# Tuning a minibinder against the transcriptional regulator SarZ

The target was the bacterial HTH-type transcriptional regulator SarZ.

Target sequence: MSLAPPAGSKLSPPSACTAARIRKVSRLVSHIFDQYLEPHGLTVTQFGVLGQIRADDGVDIGTLAERMLIDPTSLTRTIRPLERQGLIRLEPDPNDRRHRRLSLTEAGRVRLSEARAGWARGQGEIVERVGADEASALNSMLDRTIERLAR

Starting binder sequence: RPGVLSEEDARLFGRFYDAAEERLAAARRRGESARRLKELRREFVSGEVFEKLRRKSRAAARILRDVLLQQ

A model of the two together, with the target as the first chain:
Amino acid sequence: MSLAPPAGSKLSPPSACTAARIRKVSRLVSHIFDQYLEPHGLTVTQFGVLGQIRADDGVDIGTLAERMLIDPTSLTRTIRPLERQGLIRLEPDPNDRRHRRLSLTEAGRVRLSEARAGWARGQGEIVERVGADEASALNSMLDRTIERLAR
Amino acid sequence: RPGVLSEEDARLFGRFYDAAEERLAAARRRGESARRLKELRREFVSGEVFEKLRRKSRAAARILRDVLLQQ
């Protein structure tokens, strides 16, 4: 099996680019999850944010953005709709009023719990279509890549 | 499609996920270390509650195992 395109691939678009491959996979995977999460009113990104807040009640926006490897402005845009829906609460840090701390409301906790079934169906479809061994190998490779690039 | 998680099995997944998450949240409130939280995840997937899920849905159990052990 060839691991690289033939020499003529210089005429191809930047499909040899790692970023292009990642963006394509990200779009395809997100679409699958979003289909199963739509009945719960969430995208896969919003589901992930709610899950992170559930796991670390009171986390500040900066810390969460660092964990998700996105800039704080992008995280703020992501959480704004969740706050408007009453799913999360932002409160000033009592020890540092310039920082905001995130927690789930009762509605947010319920929404996240109900949406887990949708997430599981999305993950199940990925595993089924990619193959269990291949999906596991992909996740391992992605984790190693994240570790190396995040240093 | 064959092999896709049914709505019923997905709801089972959610219930067992919530049970695991609550145990981890309780341990976190007790101040247990990150190392011990990782051990609790392993204990959950080798315990009787998890085996009950596996008997009901091998697919849901595999997904839950992957989630808990990859975190």

All structures and binding outcomes described here were computed, not measured.

## Round 1: Ser6Asp + Asp18Ser

According to the model, Ser6Asp + Asp18Ser likely diminished binding relative to the starting design, which remained the reference. On the binder's first helix, Ser18 preserved the hydrogen bond to target Ser113 but, being uncharged, gave up the salt bridge to target Arg116. Loop residue 6 only grazed target Arg121 in either form. The lost charge was a possible cause, though it was not tested alone.

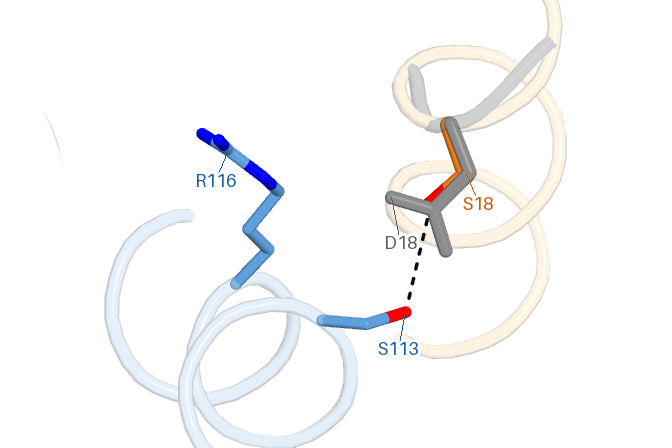
Asp18Ser beside target Ser113 and Arg116, with the old side chain gray, the new one orange and target residues blue. Throughout, dashed lines are the polar contacts of just the one model drawn; the text follows the consensus of the predictions, so the two can differ.

## Round 2: Ala10Val + Tyr17Glu + Glu21Asp

Checked in silico, Ala10Val + Tyr17Glu + Glu21Asp looked like a large downgrade. In the reference, binder Ala10 lay against target Ala117 and Arg121, Tyr17 rested on Arg116, and Glu21 formed salt bridges with Arg54 and Arg116. The variant could not be placed reliably, and blame could not be divided among these first-helix mutations.

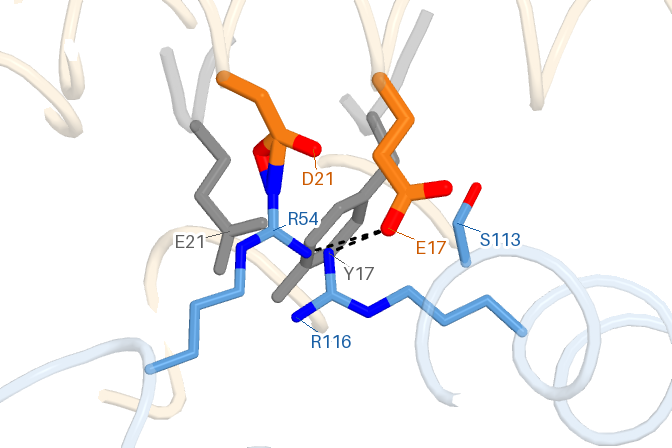
Glu21Asp and Tyr17Glu near target Arg54, Ser113 and Arg116.

## Round 3: Ser6Glu + Glu21Tyr + Arg28Tyr

The predicted effect of Ser6Glu + Glu21Tyr + Arg28Tyr was strongly unfavorable. Tyrosine removed the acid with which binder residue 21 had paired with target Arg54 and Arg116, and also replaced Arg28, a hydrogen-bond donor to the backbone of target Ala55. Either loss might have mattered, but no dependable pose emerged.

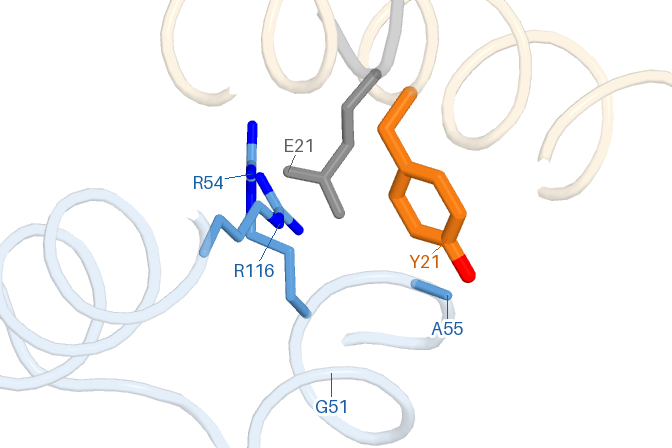
Glu21Tyr with target Gly51, Arg54, Ala55 and Arg116.

## Round 4: Pro2Ala + Ile63Leu

Binding was modelled for Pro2Ala + Ile63Leu, which neither helped nor hurt appreciably and was not kept. On the binder's fourth helix, Leu63 held on to target Gln123 and exchanged Trp119 for Ala120. Ala2 lost proline's faint contact with target Glu128. Binder Phe13 gained packing on target Arg116 while Glu21 lost its salt bridge there, so the changes may have balanced.

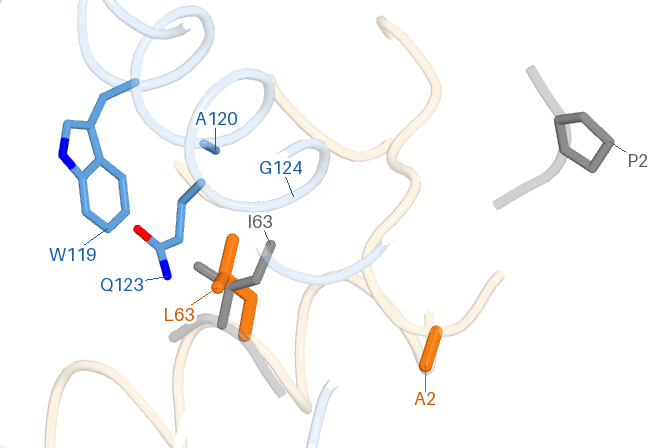
Ile63Leu and Pro2Ala, shown with target Trp119, Ala120, Gln123 and Gly124.

## Round 5: Tyr17Phe + Glu22Met + Arg28Ile

By the model's account, Tyr17Phe + Glu22Met + Arg28Ile likely weakened binding. Together they stripped polar groups from the binder's first helix: the hydroxyl of the ring lying on target Arg116, the acid paired with Arg54, and the donor to the Ala55 backbone. This face may have needed polar partners, although the pose was too uncertain to confirm it.

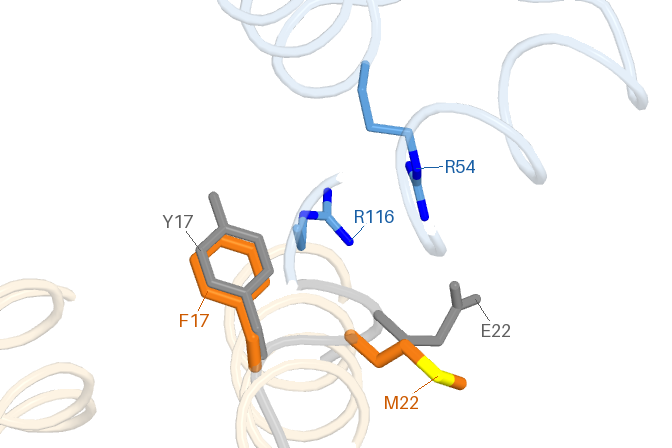
Tyr17Phe and Glu22Met near target Arg54 and Arg116.

## Round 6: Glu7Arg + Glu22Arg

In silico, Glu7Arg + Glu22Arg appeared to be a major step down. Binder Glu7 had sat at the edge of target Arg121, and Glu22 had formed a salt bridge with Arg54. Reversing both charges plausibly turned attraction into repulsion, though the model found no trustworthy placement.

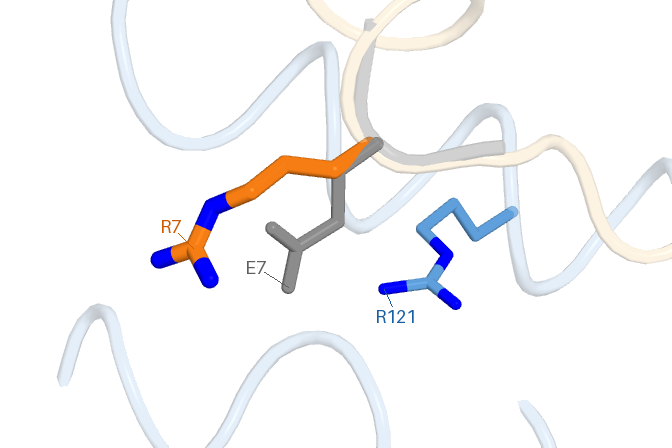
Glu7Arg near target Arg121, with the variant laid onto the earlier design's pose.

## Round 7: Gly3Tyr + Ala25Gln

The computed effect of Gly3Tyr + Ala25Gln was strongly favorable, and the variant became the reference. In the binder's opening loop, Gly3 had hardly reached target Glu128. Tyr3 packed against target Gly124, Val127 and Ala132 and made a backbone hydrogen bond to Glu128. Small residues such as glycine and alanine leave room for a ring to lie close against a helix.

On the first helix, Gln25 turned a marginal contact with target Arg54 into packing and a hydrogen bond to its backbone. Binder Arg1 also settled on target Glu128 and Tyr17 hydrogen-bonded to Arg116, while Ile63 loosened from Trp119. Either mutation could have contributed to the gain.

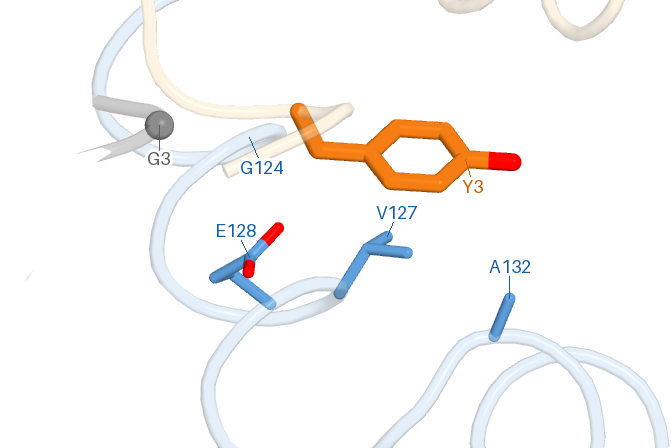
Gly3Tyr with target Gly124, Val127, Glu128 and Ala132, the old binder laid onto the new pose.

## Round 8: Tyr3Met + Glu7Asp

Binding was predicted for Tyr3Met + Glu7Asp, which hurt it badly. Binder Met3 merely brushed target Glu128, losing the ring's packing and the backbone hydrogen bond. New salt bridges, from binder Asp7 to target Arg121 and from binder Arg62 to target Asp133, did not rescue the design. A flexible chain seemed a poor substitute for the flat ring.

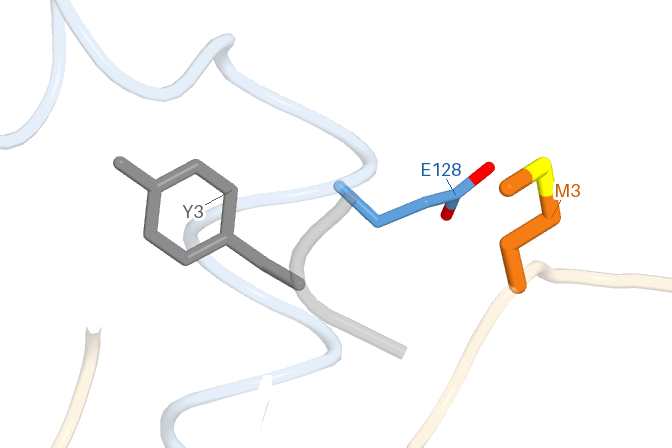
Tyr3Met near target Glu128, with the old binder laid onto the new pose.

## Round 9: Gln25Glu

The model indicated that Gln25Glu likely reduced binding sharply. Binder Glu25 gained a salt bridge to target Arg54 but lost the packing and backbone hydrogen bond there; unlike an amide, a carboxylate cannot donate such a bond. Binder Glu22 lost its own bridge to Arg54, and Tyr17 its hydrogen bond to target Arg116. The added acid may simply have competed with its neighbors.

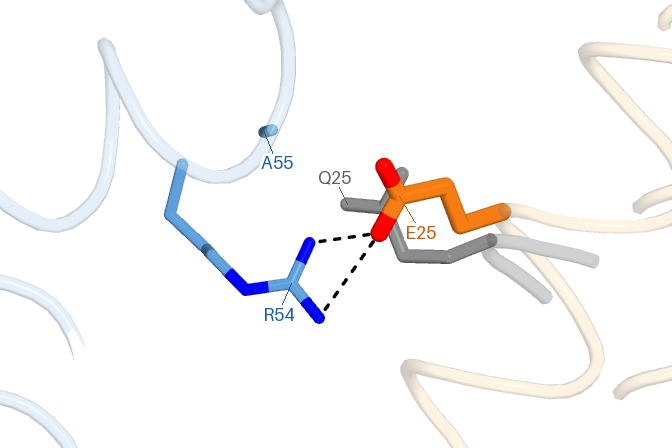
Gln25Glu beside target Arg54 and Ala55.

## Round 10: Leu5Ile

Examined in silico, Leu5Ile looked like a downgrade. This binder loop residue kept its packing on target Ala120 and its backbone hydrogen bond to Arg121, and even added packing on Arg121. The contacts did not explain the decline.

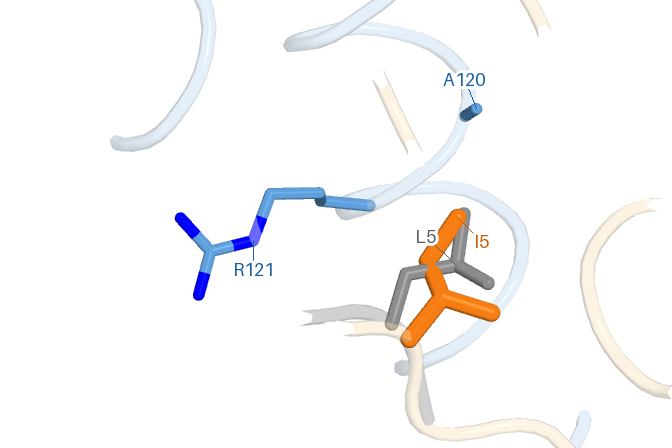
Leu5Ile beside target Ala120 and Arg121.

## Round 11: Leu5Arg

The predicted effect of Leu5Arg was markedly unfavorable, and no reliable pose was found. It replaced the binder's hydrophobic contact on target Ala120 with a positive charge near Arg121, probably a poor match for both. As isoleucine had also fallen short, the site appeared sensitive to shape as well as polarity.

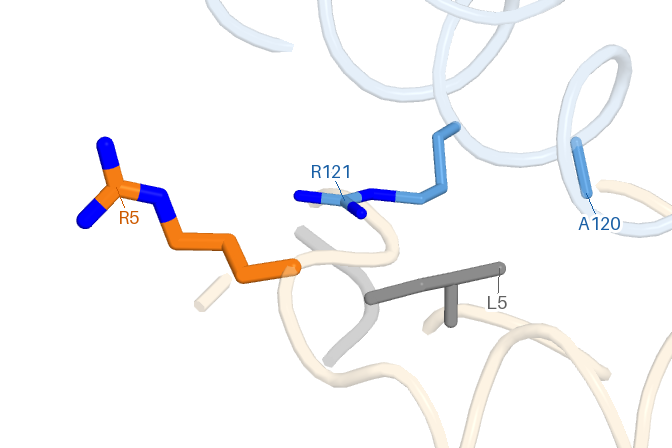
Leu5Arg with target Ala120 and Arg121.

## Round 12: Asp18His

Binding was computed for Asp18His, which harmed it greatly. Binder Asp18 had engaged target Ser113 and Arg116, whereas histidine made no lasting contact, and neighboring Tyr17 lost its hydrogen bond to Arg116. Taken with the serine in round 1, this suggested a preference for a compact, acidic hydrogen-bond acceptor.

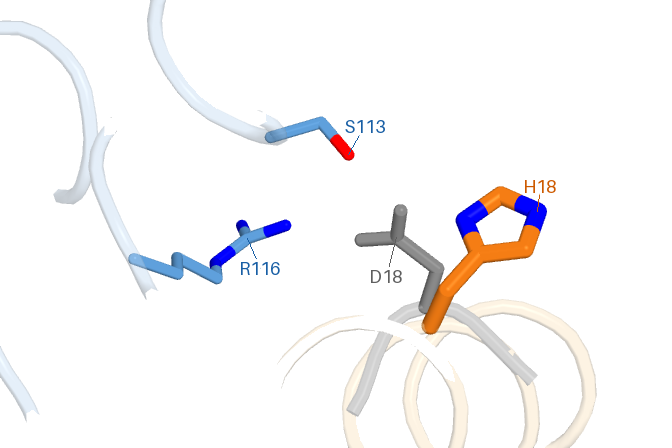
Asp18His beside target Ser113 and Arg116.

## Round 13: Glu21Asp

Judging from the model, Glu21Asp likely enhanced binding, and it joined the reference. The shorter binder acid kept the salt bridge to target Arg54 but gave up packing there and the bridge to Arg116, while binder Arg28 came to rest on target Ala55. The contacts offered no clear reason for the gain, though aspartate has less flexibility to lose on binding. The setback in round 2 therefore probably arose from the accompanying mutations or the different background.

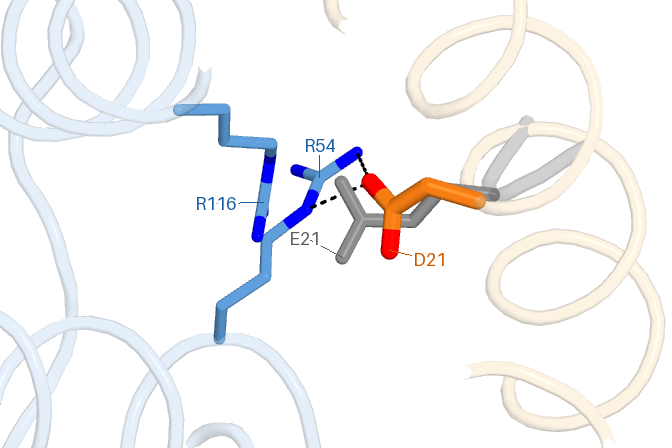
Glu21Asp with target Arg54 and Arg116.

## Round 14: Phe13Met + Ile63Val + Gln71Asp

Tested in silico, Phe13Met + Ile63Val + Gln71Asp looked like a severe downgrade. On the first helix, binder Phe13 had spanned target Arg116, Trp119 and Ala120, but methionine held only Ala120. Val63 also packed on Ala120, terminal Asp71 lost a faint contact with target Asn139, and binder Asp18 lost its bridge to Arg116. The missing ring was a plausible, but not isolated, cause.

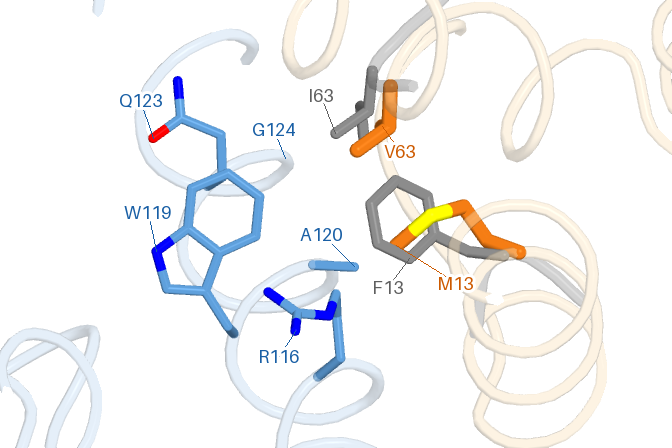
Phe13Met and Ile63Val with target Arg116, Trp119, Ala120, Gln123 and Gly124.

## Round 15: Phe13Tyr

The predicted effect of Phe13Tyr was essentially null, so phenylalanine stayed. Binder Tyr13 covered the same target residues, Arg116, Trp119 and Ala120. The aromatic ring appeared to do the work, with the hydroxyl merely tolerated.

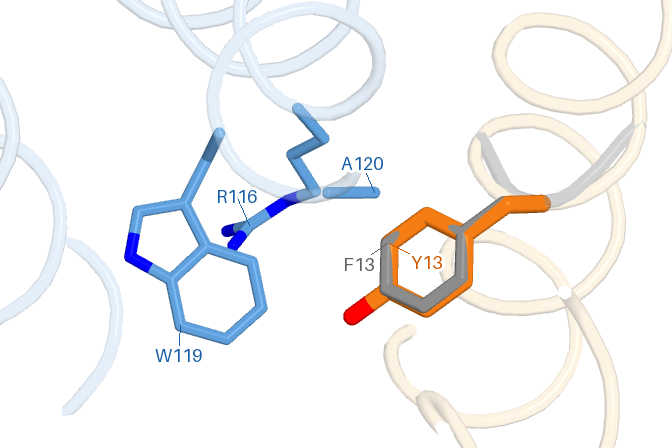
Phe13Tyr against target Arg116, Trp119 and Ala120.

## Round 16: Ala10Gly + Ile63Leu + Asp66Phe

Binding was modelled for Ala10Gly + Ile63Leu + Asp66Phe, which helped it, and all were carried forward. On the binder's fourth helix, Asp66 had made no stable contact, whereas Phe66 lay across target Val127, Ala132, Ala135 and Ser136, a largely nonpolar surface suited to a ring. Leu63 firmed up on target Ala120, Gln123 and Gly124, and binder Gln70 gained a hydrogen bond to Ser136. Binder Tyr3 and Leu5 added packing on target Glu128 and Arg121, respectively.

The first helix gave ground: Gly10 eased away from target Ala117 and Arg121, Asp18 lost its bridge to Arg116, and Gln25 released Arg54. The new packing apparently outweighed these losses, but no single mutation could be credited.

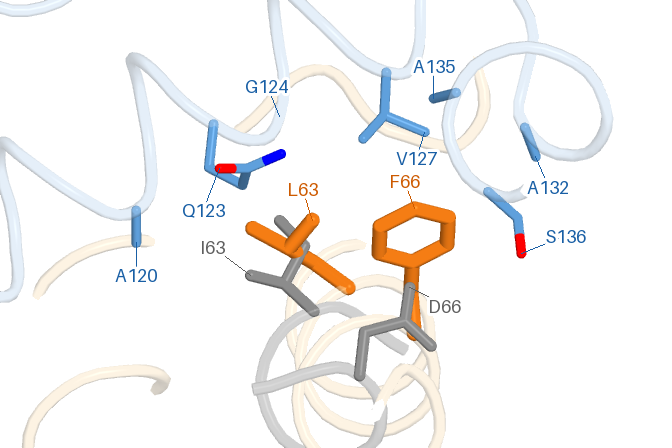
Ile63Leu and Asp66Phe against target Ala120, Gln123, Gly124, Val127, Ala132, Ala135 and Ser136.

## Round 17: Tyr3Gln + Gln70Ser

The model suggested that Tyr3Gln + Gln70Ser likely cut binding substantially. Binder Gln3 only skimmed target Glu128, much as methionine had. Ser70 appeared too short to keep glutamine's hydrogen bonds to target Ser136 or its packing on Ser136 and Asn139. The return of the salt bridge from binder Asp18 to target Arg116 did not compensate.

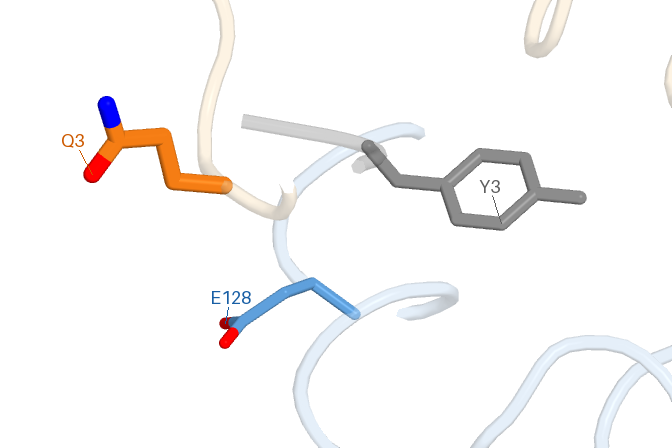
Tyr3Gln near target Glu128, with the old binder laid onto the new pose.

## Round 18: Gly47Ser

Checked in silico, Gly47Ser looked like a wash and was not adopted. Neither residue made sustained contact with the target from this binder loop, which probably explained the indifference.

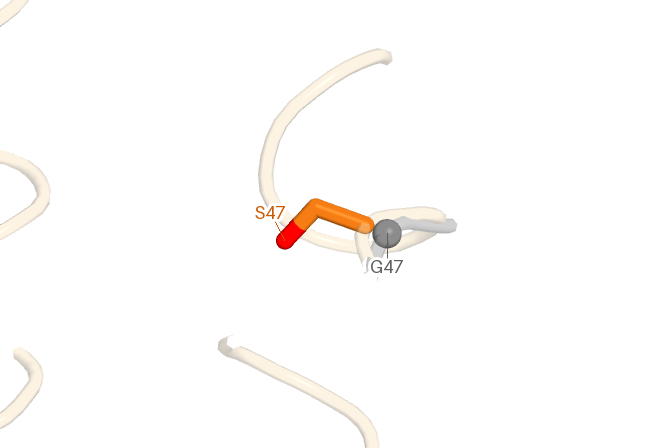
Gly47Ser, with no target residue close enough to be drawn.

## Round 19: Ser6Ala + Leu63Val

The computed effect of Ser6Ala + Leu63Val was unfavorable, and the reference stood. Binder residue 6 remained peripheral to target Arg121, while Val63 kept Gln123 and Gly124 but lost Ala120. Binder Phe13 and Phe66 slipped off target Arg116 and Ala132, respectively, although Tyr17 gained Trp119 and Asp18 regained its bridge to Arg116. The smaller valine may have unsettled the surrounding packing.

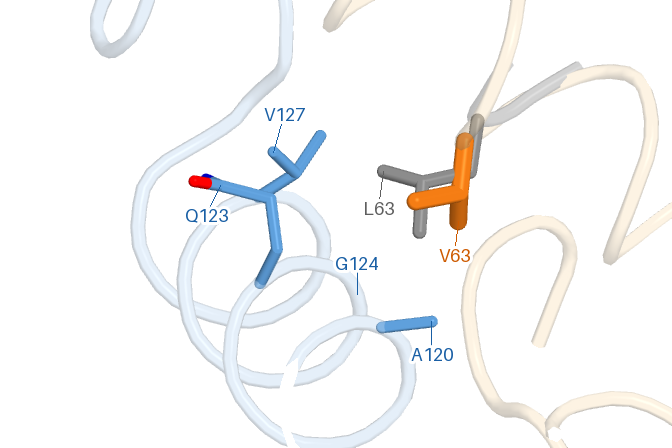
Leu63Val with target Ala120, Gln123, Gly124 and Val127.

## What the predictions favored

The best design came from round 16 and carried Gly3Tyr + Ala10Gly + Glu21Asp + Ala25Gln + Ile63Leu + Asp66Phe. It had a confidently modelled interface and was predicted to bind far better than the starting design.

Final binder sequence: RPYVLSEEDGRLFGRFYDAADERLQAARRRGESARRLKELRREFVSGEVFEKLRRKSRAAARLLRFVLLQQ

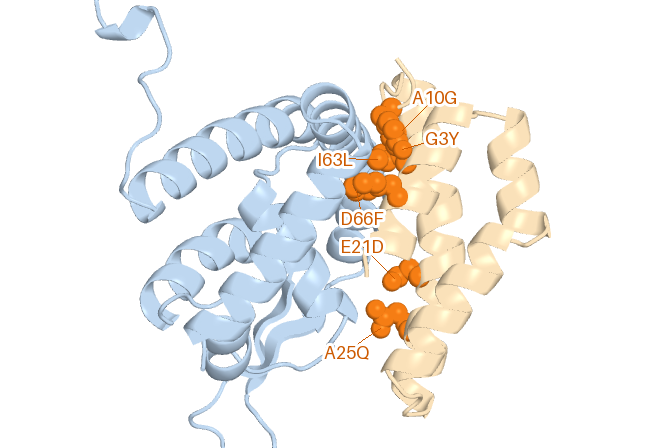
The whole final complex, with the target pale blue, the binder pale orange and side chains that differ from the start as orange spheres.

The predictions favored broad packing along the target's helices from Arg116 to Asn139. That meant aromatic rings at binder position 3, over target Gly124, Val127, Glu128 and Ala132; at position 13, over Arg116, Trp119 and Ala120; and at position 66, over Val127, Ala132, Ala135 and Ser136. Binder Leu5 and Leu63 filled in around target Ala120, while Tyr17 and Val67 rested on target Arg116 and Trp119, respectively. Of these preferences, only leucine at 5 and the equivalence of phenylalanine and tyrosine at 13 were tested singly.

At the polar margins, the model favored binder Asp18 facing target Ser113, Asp21 facing Arg54, and a long amide, Gln70, reaching Ser136. Position 25 fared better with a neutral amide than with another acid.

The predictions argued against positive charges near the target's arginines, histidine at binder position 18 and isoleucine at 5. They also disfavored variants with valine at 63 or flexible chains replacing the rings at 3 and 13, even when, as with position 3, salt bridges formed elsewhere.